User: What surface of this Brevibacillus NUDIX hydrolase does the nanobody cover?

Target: MELLHVNVAYVLLYDPDADKVLMVQNEEHWSLPGGKREAGELLCDAAKREAMEETGLSVQVGQIVHVSEKVIGREFATFVTFMGEIVGGELGTTDSEIQASGKALPKQKS

Starting nanobody: QVQLVESGGGLVQVGGSLRLSCVVSGSNFKYGYAGWYRQAPGKRREMVADISNSGITDYAGSVKGRFTISRDNAKKTSYLQMNNVKPEDTGVYYCRLLSSKSYWGQGTQVTVSS

Predicted complex (target, then binder):
Amino acid sequence: MELLHVNVAYVLLYDPDADKVLMVQNEEHWSLPGGKREAGELLCDAAKREAMEETGLSVQVGQIVHVSEKVIGREFATFVTFMGEIVGGELGTTDSEIQASGKALPKQKS
Amino acid sequence: QVQLVESGGGLVQVGGSLRLSCVVSGSNFKYGYAGWYRQAPGKRREMVADISNSGITDYAGSVKGRFTISRDNAKKTSYLQMNNVKPEDTGVYYCRLLSSKSYWGQGTQVTVSS
Repeated sequence: MELLHVNVAYVLLYDPDADKVLMVQNEEHWSLPGGKREAGELLCDAAKREAMEETGLSVQVGQIVHVSEKVIGREFATFVTFMGEIVGGELGTTDSEIQASGKALPKQKS
Repeated sequence: QVQLVESGGGLVQVGGSLRLSCVVSGSNFKYGYAGWYRQAPGKRREMVADISNSGITDYAGSVKGRFTISRDNAKKTSYLQMNNVKPEDTGVYYCRLLSSKSYWGQGTQVTVSS
């Protein structure tokens, strides 16, 4: 089986005041801000670009906090999640269907 | 430059109702994530309700079914309708707008008396 290798970057943006993470809604599904990296792009830069496109926010990315793999159809996907920090921008400036919403997540072990 | 001004606080009897309002200026309110928080003496500020830019709401368990958050993007205003209030609802209520950072109002006192 010949698979296409794809890399997906996500950014985790935690709101300590609400004890929630920022999520975006694509159709019926909620996910962290993120998407496939483009040719010639570092994963951290893909995470920043996707956050701006989906939320209107400028972010800085820090440490990787999760990596997983999955075969989806003809794709071998690697998912990398970065811890992030909002440094600018304005929520909701790029797409009216994307929402800054989410649910509280369990505390991560330090 | 961003200003949030709460109003509608005051004294209310147990089982009564009160409506808080928060008028926002200096921001693009309709894209922001609006919320209401409260702080009782000796306690940490806690989330009471929030509402996304698309109108999705969430509530603290202690107020679910009694409080309703809403927003009017044309008036750049969020509302907290408090029904069937209880003594434990007493505290300073703060409105919040989350955009590039958190913006907070000055707080309005709600006191529930028997």

Reply: It covers a patch of strands and loops. On one side are the target's charged D15, D17 and K20. Nearby lie its W30, the loop from E90 to G92, and the strand from Q99 to S101. The nanobody meets this patch with all three CDR loops and part of its framework. Numbering runs sequentially along each chain, without an antibody scheme.

All structures and outcomes here are computed predictions, judged at the interface, and none is measured.

User: What does L98E do in the binder's CDR3?

Reply: It is predicted to destabilize the complex relative to the starting design. The binder's L98 only grazes the target's D15 and L91, and with glutamate there the model finds no reliable binding arrangement. A negative charge beside D15 may be repelled.

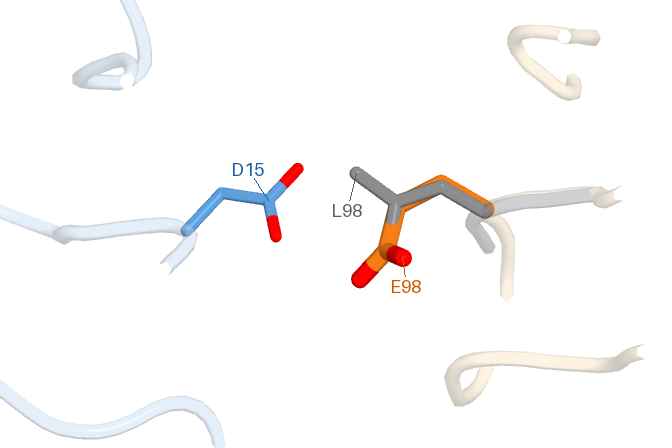
L98E is laid onto the earlier design's pose near target D15, with the old side chain gray, the new one orange and target residues blue. In every panel, a dashed line is a polar contact in that particular model; the text counts only contacts that most of the models share.

User: And S54L, in CDR2?

Reply: The predicted effect is neutral, so the starting design stays. The binder's serine hydrogen-bonds to the target's Q99, while leucine cannot and merely brushes it. That bond appears dispensable.

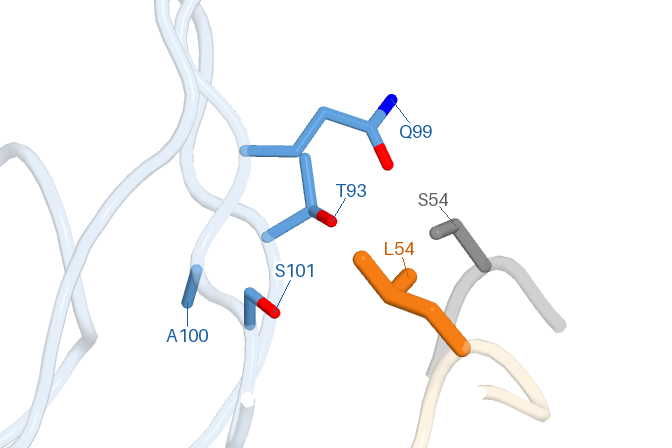
S54L is shown with target T93, Q99, A100 and S101.

User: How does L98I fare?

Reply: This mutant is a poorer predicted binder. Leucine's light contacts with the target's D15 and L91 give way to an uncertain pose. Isoleucine is just as hydrophobic but branches closer to the backbone, so shape may matter here as well as charge.

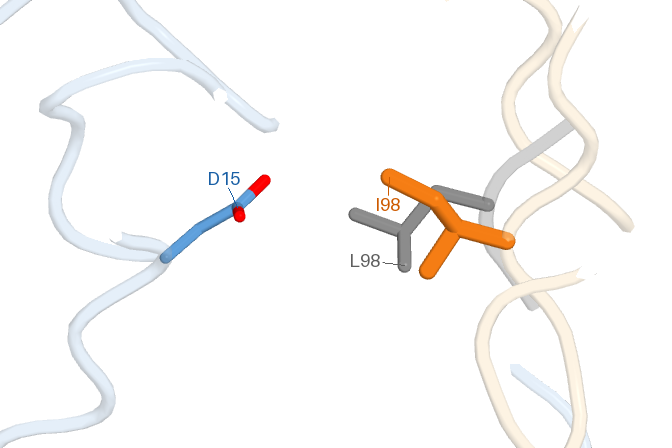
L98I is shown beside target D15.

User: What about Y33V in CDR1?

Reply: There is no clear predicted change, and it is not kept. The tyrosine rests against the target's A100 and S101, whereas the smaller valine just reaches L91. The binder's Y31 also picks up the target's T93, which may offset the lost packing.

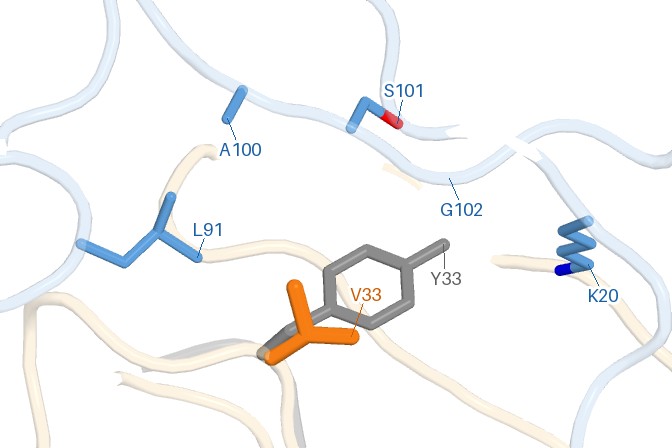
Y33V is shown with target K20, L91, A100, S101 and G102.

User: What happens with D58T in CDR2?

Reply: It is a predicted loss. The binder's D58 forms a salt bridge with the target's K20, and the threonine mutant has no dependable pose. A hydroxyl can hydrogen-bond, but probably cannot replace a negative charge facing lysine.

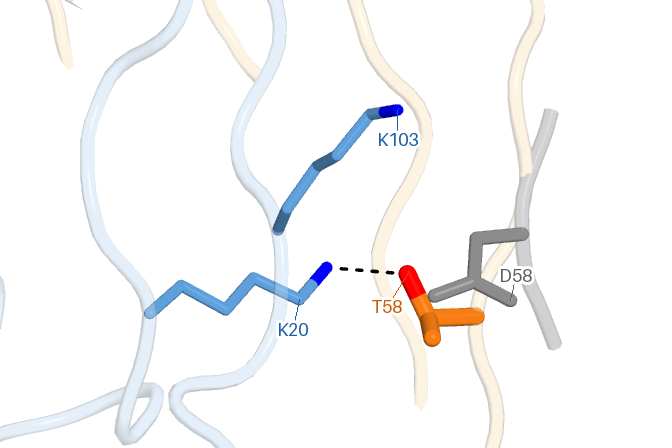
D58T is shown with target K20 and K103.

User: And D50N, also in CDR2?

Reply: The predicted effect is negative. The binder's D50 also pairs with the target's K20, and with asparagine the binder's placement becomes uncertain. Asparagine keeps nearly the same shape without the charge, which suggests that the charge is what counts.

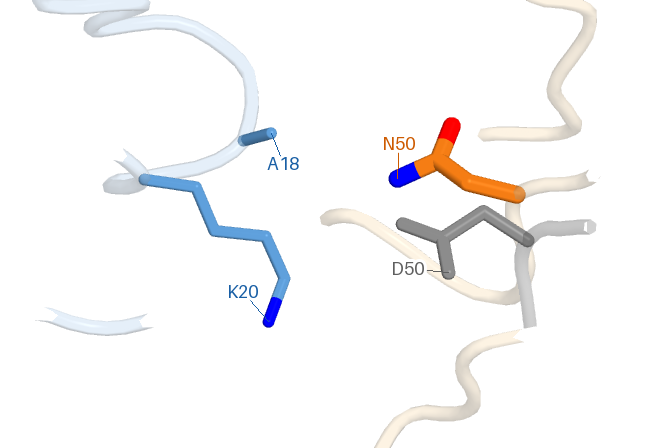
D50N is shown with target A18 and K20.

User: What does D58G give?

Reply: It gives a poorer predicted binder than the starting design. Glycine removes the side chain that pairs with the target's K20, and no convincing pose remains. It may also loosen the backbone, but the missing charge is the simplest explanation shared with D58T.

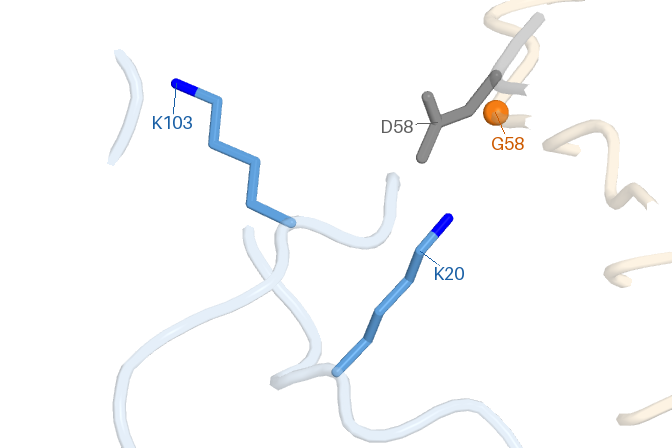
D58G is shown with target K20 and K103.

User: How about R96Q in CDR3?

Reply: It is predicted to destabilize the complex severely. The binder's arginine forms salt bridges with both D15 and D17 of the target, and with glutamine the model cannot place the binder reliably. Arginine's broad, positive tip suits two neighboring carboxylates, which a shorter, neutral amide presumably cannot hold.

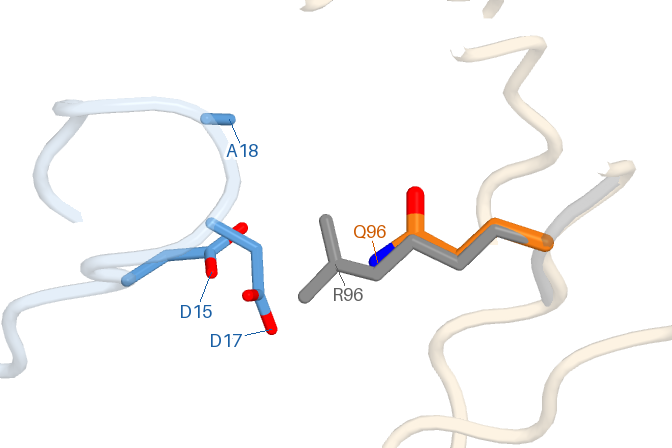
R96Q is laid onto the earlier design's pose, with target D15, D17 and A18.

User: What is the effect of S54Q?

Reply: Predicted binding is essentially unchanged, and the starting design remains the best design so far. Like serine, glutamine hydrogen-bonds to the target's Q99, and it also lies against that residue. The extra contact may only repay the cost of ordering a longer side chain.

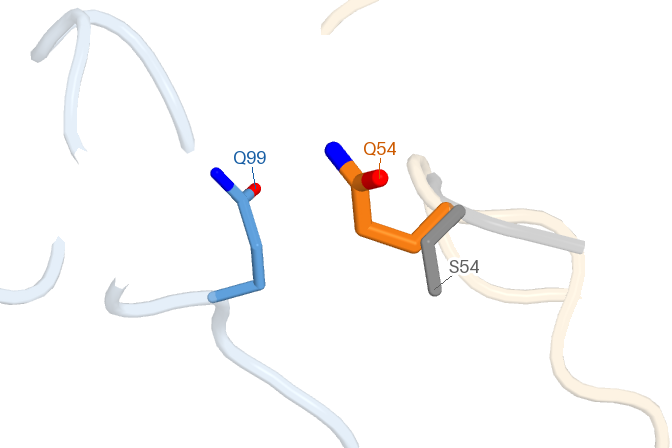
S54Q is shown beside target Q99.

User: And Y31W in CDR1?

Reply: The prediction stays level, so tyrosine is retained. Both rings lie against the target's G92, where the lack of a side chain leaves backbone accessible to a flat group. The larger ring finds no additional partner.

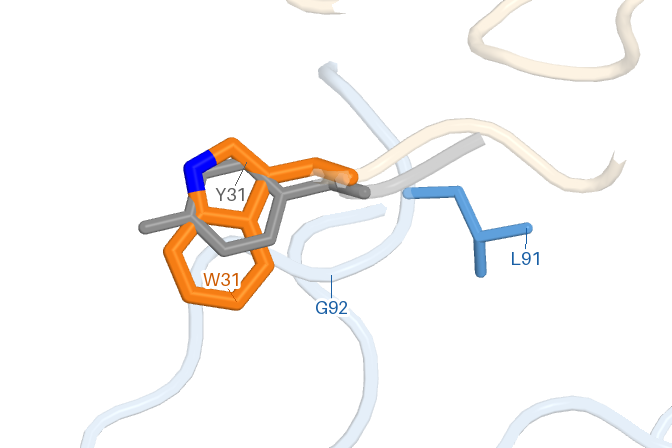
Y31W is shown with target L91 and G92.

User: What does S99N do in the binder's CDR3?

Reply: It is predicted to stabilize the complex, and this mutant becomes the best design so far. Serine only skims the target's L57, E90 and L91. Asparagine sits against E90 and L91, hydrogen-bonding to E90 and to the backbone of L91.

Other contacts appear too. The binder's Y31 meets the target's L91, while the binder's S100 settles against G88 and hydrogen-bonds to the backbone of G89. The longer amide seems to reach polar groups that serine cannot, seating CDR3 along this target loop.

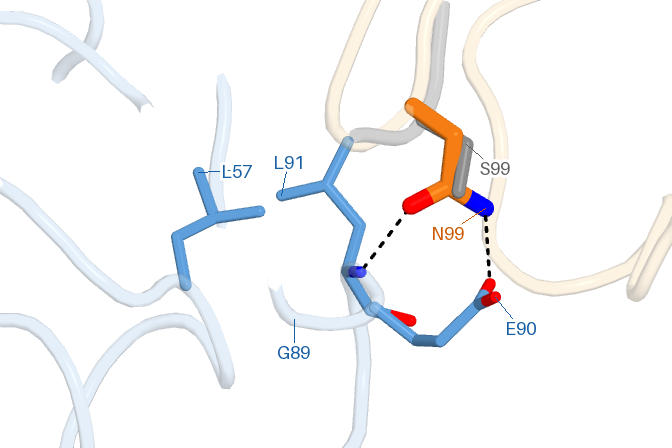
S99N is shown with target L57, G89, E90 and L91.

User: What if G32S is added in CDR1?

Reply: It makes no real predicted difference against the S99N design and is left out. Glycine has a faint contact with the target's L91, and serine has no consistent partner. The binder's N28 gains packing against the target's E90, without evident benefit.

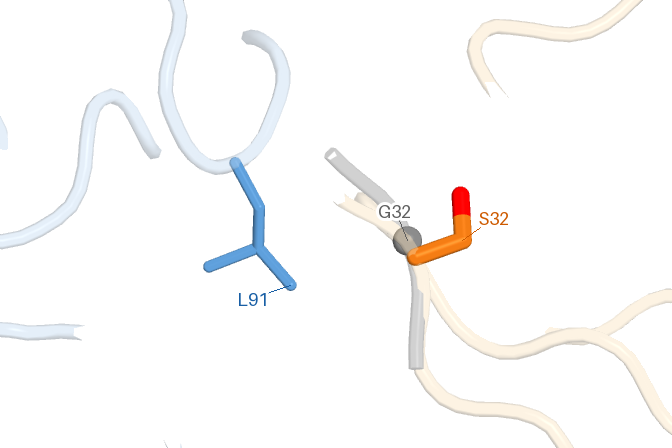
G32S is shown beside target L91.

User: How does D50M compare?

Reply: It is a large predicted loss. The salt bridge to the target's K20 is no longer possible, and the pose is unresolved. As with D50N, losing the charge is the likely cause, and a hydrophobic side chain beside the lysine's charged tip may add to the cost.

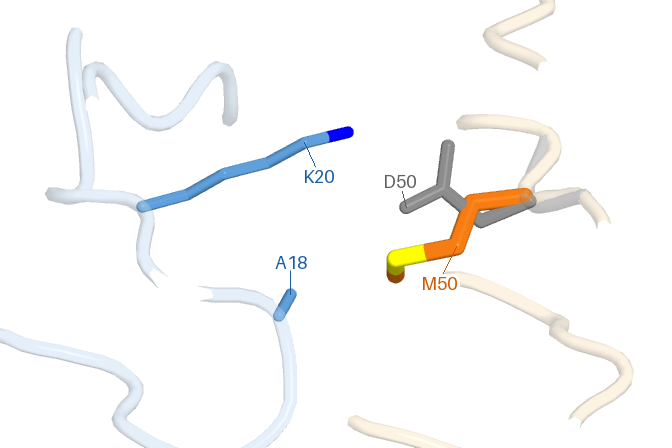
D50M is laid onto the earlier design's pose, with target A18 and K20.

User: And the binder's L98M?

Reply: The predicted effect is about neutral, so leucine stays. Methionine keeps the light contacts with the target's D15 and L91 and adds one with I86, but the pose shifts. Hydrogen bonds appear from the binder's Y33 to D15, its N53 to the backbone of the target's I98, and its S54 to the target's Q99. Meanwhile, the binder's Y33, I56 and S100 lose their packing against L91, W30 and G88, respectively.

Those changes seem to cancel. Methionine may be tolerated because, like leucine, it is uncharged and has no branch next to the backbone.

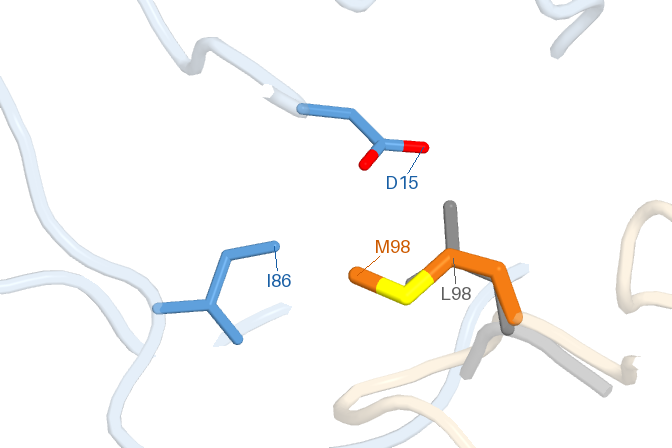
L98M is shown with target D15 and I86.

User: What about Y33I?

Reply: This mutant is a better predicted binder and becomes the best design so far, carrying Y33I/S99N. In the S99N design, tyrosine lies against the target's L91 and G102 and hydrogen-bonds to the backbone of G102. Isoleucine rests against the target's S101 instead. The binder's S52 also meets S101, and its S54 gains packing and a hydrogen bond with the target's Q99.

A smaller side chain may let CDR2 approach that strand. Size alone is not a sufficient explanation, since Y33V is neutral, though that mutant lacks both S99N and isoleucine's extra carbon.

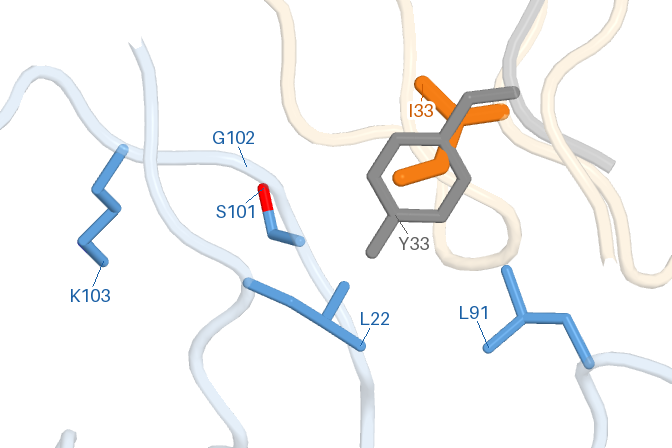
Y33I is shown with target L22, L91, S101, G102 and K103.

User: What does Y31N do on that background?

Reply: It leaves predicted binding about the same and is not carried forward. Tyrosine covers the target's L91 and G92, while asparagine only grazes L91. The binder's I33 and S52 also lose packing with the target's S101, as does its S54 with Q99. The contacts do not explain why this costs so little, but a ring at position 31 appears optional.

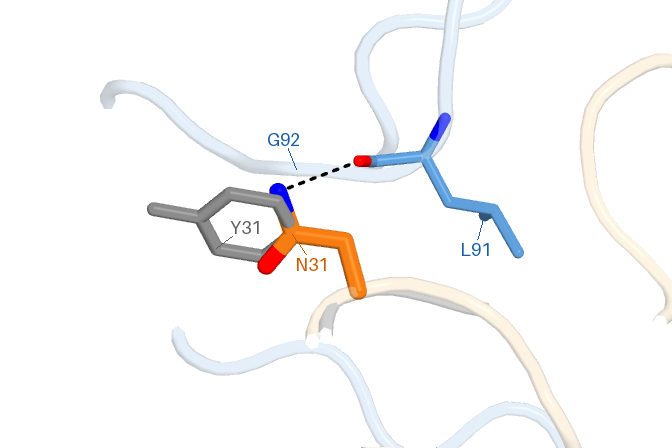
Y31N is shown with target L91 and G92.

User: And S54T?

Reply: The result is neither a predicted gain nor a loss, so serine stays. Threonine keeps serine's packing against the target's Q99 but not its hydrogen bond, and the binder's I33 loses its hold on S101. Together with S54L and S54Q, this suggests a permissive position.

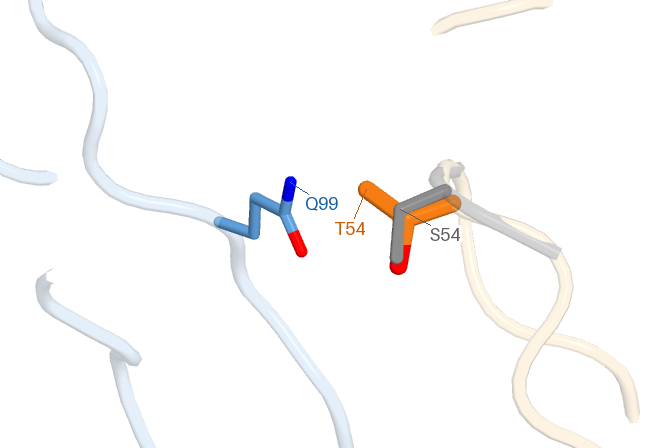
S54T is shown beside target Q99.

User: How does N99D fare in the binder?

Reply: The predicted effect is strongly negative. Asparagine nestles against the target's E90 and L91 and hydrogen-bonds to the L91 backbone, whereas aspartate yields no trustworthy pose. Despite its similar shape, aspartate has no side-chain hydrogen to donate and would put a negative charge beside E90. Either could account for the result.

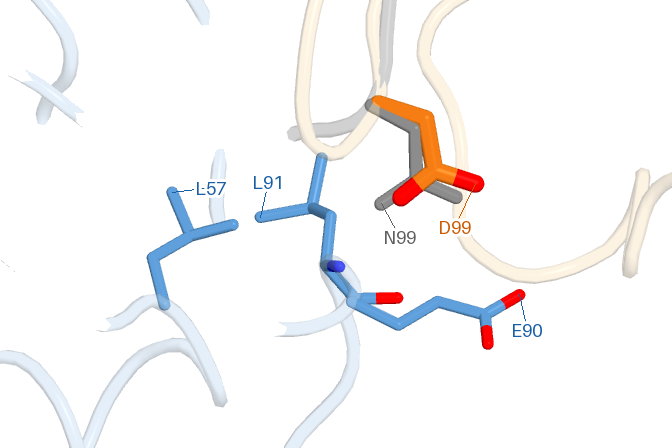
N99D is laid onto the earlier design's pose, with target L57, E90 and L91.

User: What does S52N do in CDR2?

Reply: It is a predicted gain over Y33I/S99N and is kept. Serine sits against the target's S101, yet asparagine only brushes A100 and S101. Elsewhere, the binder's Y31 trades the target's L91 for E90 and T93, and its framework Y37 gains A18. The new side chain's own contacts do not explain the gain, which may come from a subtle reseating of the binder.

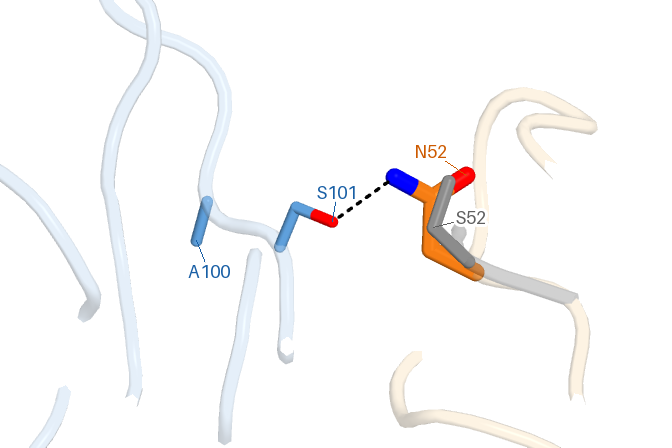
S52N is shown with target A100 and S101.

User: Which design comes out best overall?

Reply: The Y33I/S52N/S99N mutant does. It is a far better predicted binder than the starting design, and its interface is modelled with confidence.

Final nanobody: QVQLVESGGGLVQVGGSLRLSCVVSGSNFKYGIAGWYRQAPGKRREMVADINNSGITDYAGSVKGRFTISRDNAKKTSYLQMNNVKPEDTGVYYCRLLNSKSYWGQGTQVTVSS

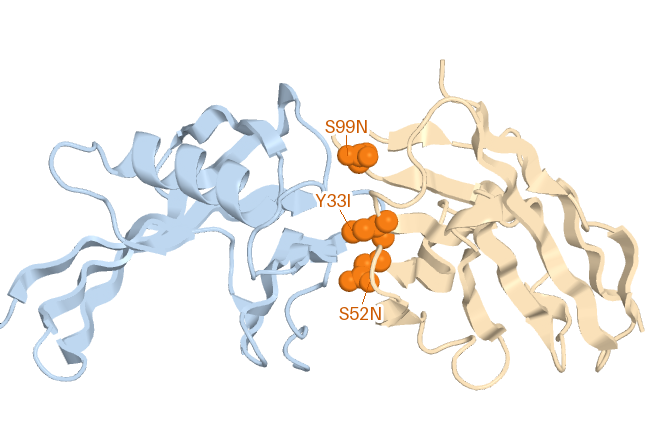
The whole final complex is shown with the target pale blue, the binder pale orange and the side chains that differ from the start as orange spheres.

User: So what does this target want from a binder?

Reply: The predictions favor matched charges above all: arginine at binder position 96 for the target's D15 and D17, and aspartates at 50 and 58 for its K20. They also favor a neutral amide at binder position 99, against the target's E90 and L91, with the neighboring S100 bonding to the G89 backbone.

Around these anchors, they favor isoleucine at 33, which ends up against the target's L91, and asparagine at 52, whose benefit seems indirect. Position 98 suits leucine or methionine. Positions 31 and 54 accept varied side chains, and 32 tolerates serine. The binder's Y37 and W104 lie against the target's D17, and its I56 against W30, but no substitution tests their importance.

The predictions argue against removing any of the three anchoring charges, putting isoleucine at 98, or placing an acidic side chain at 98 or 99, where the target already presents acids of its own.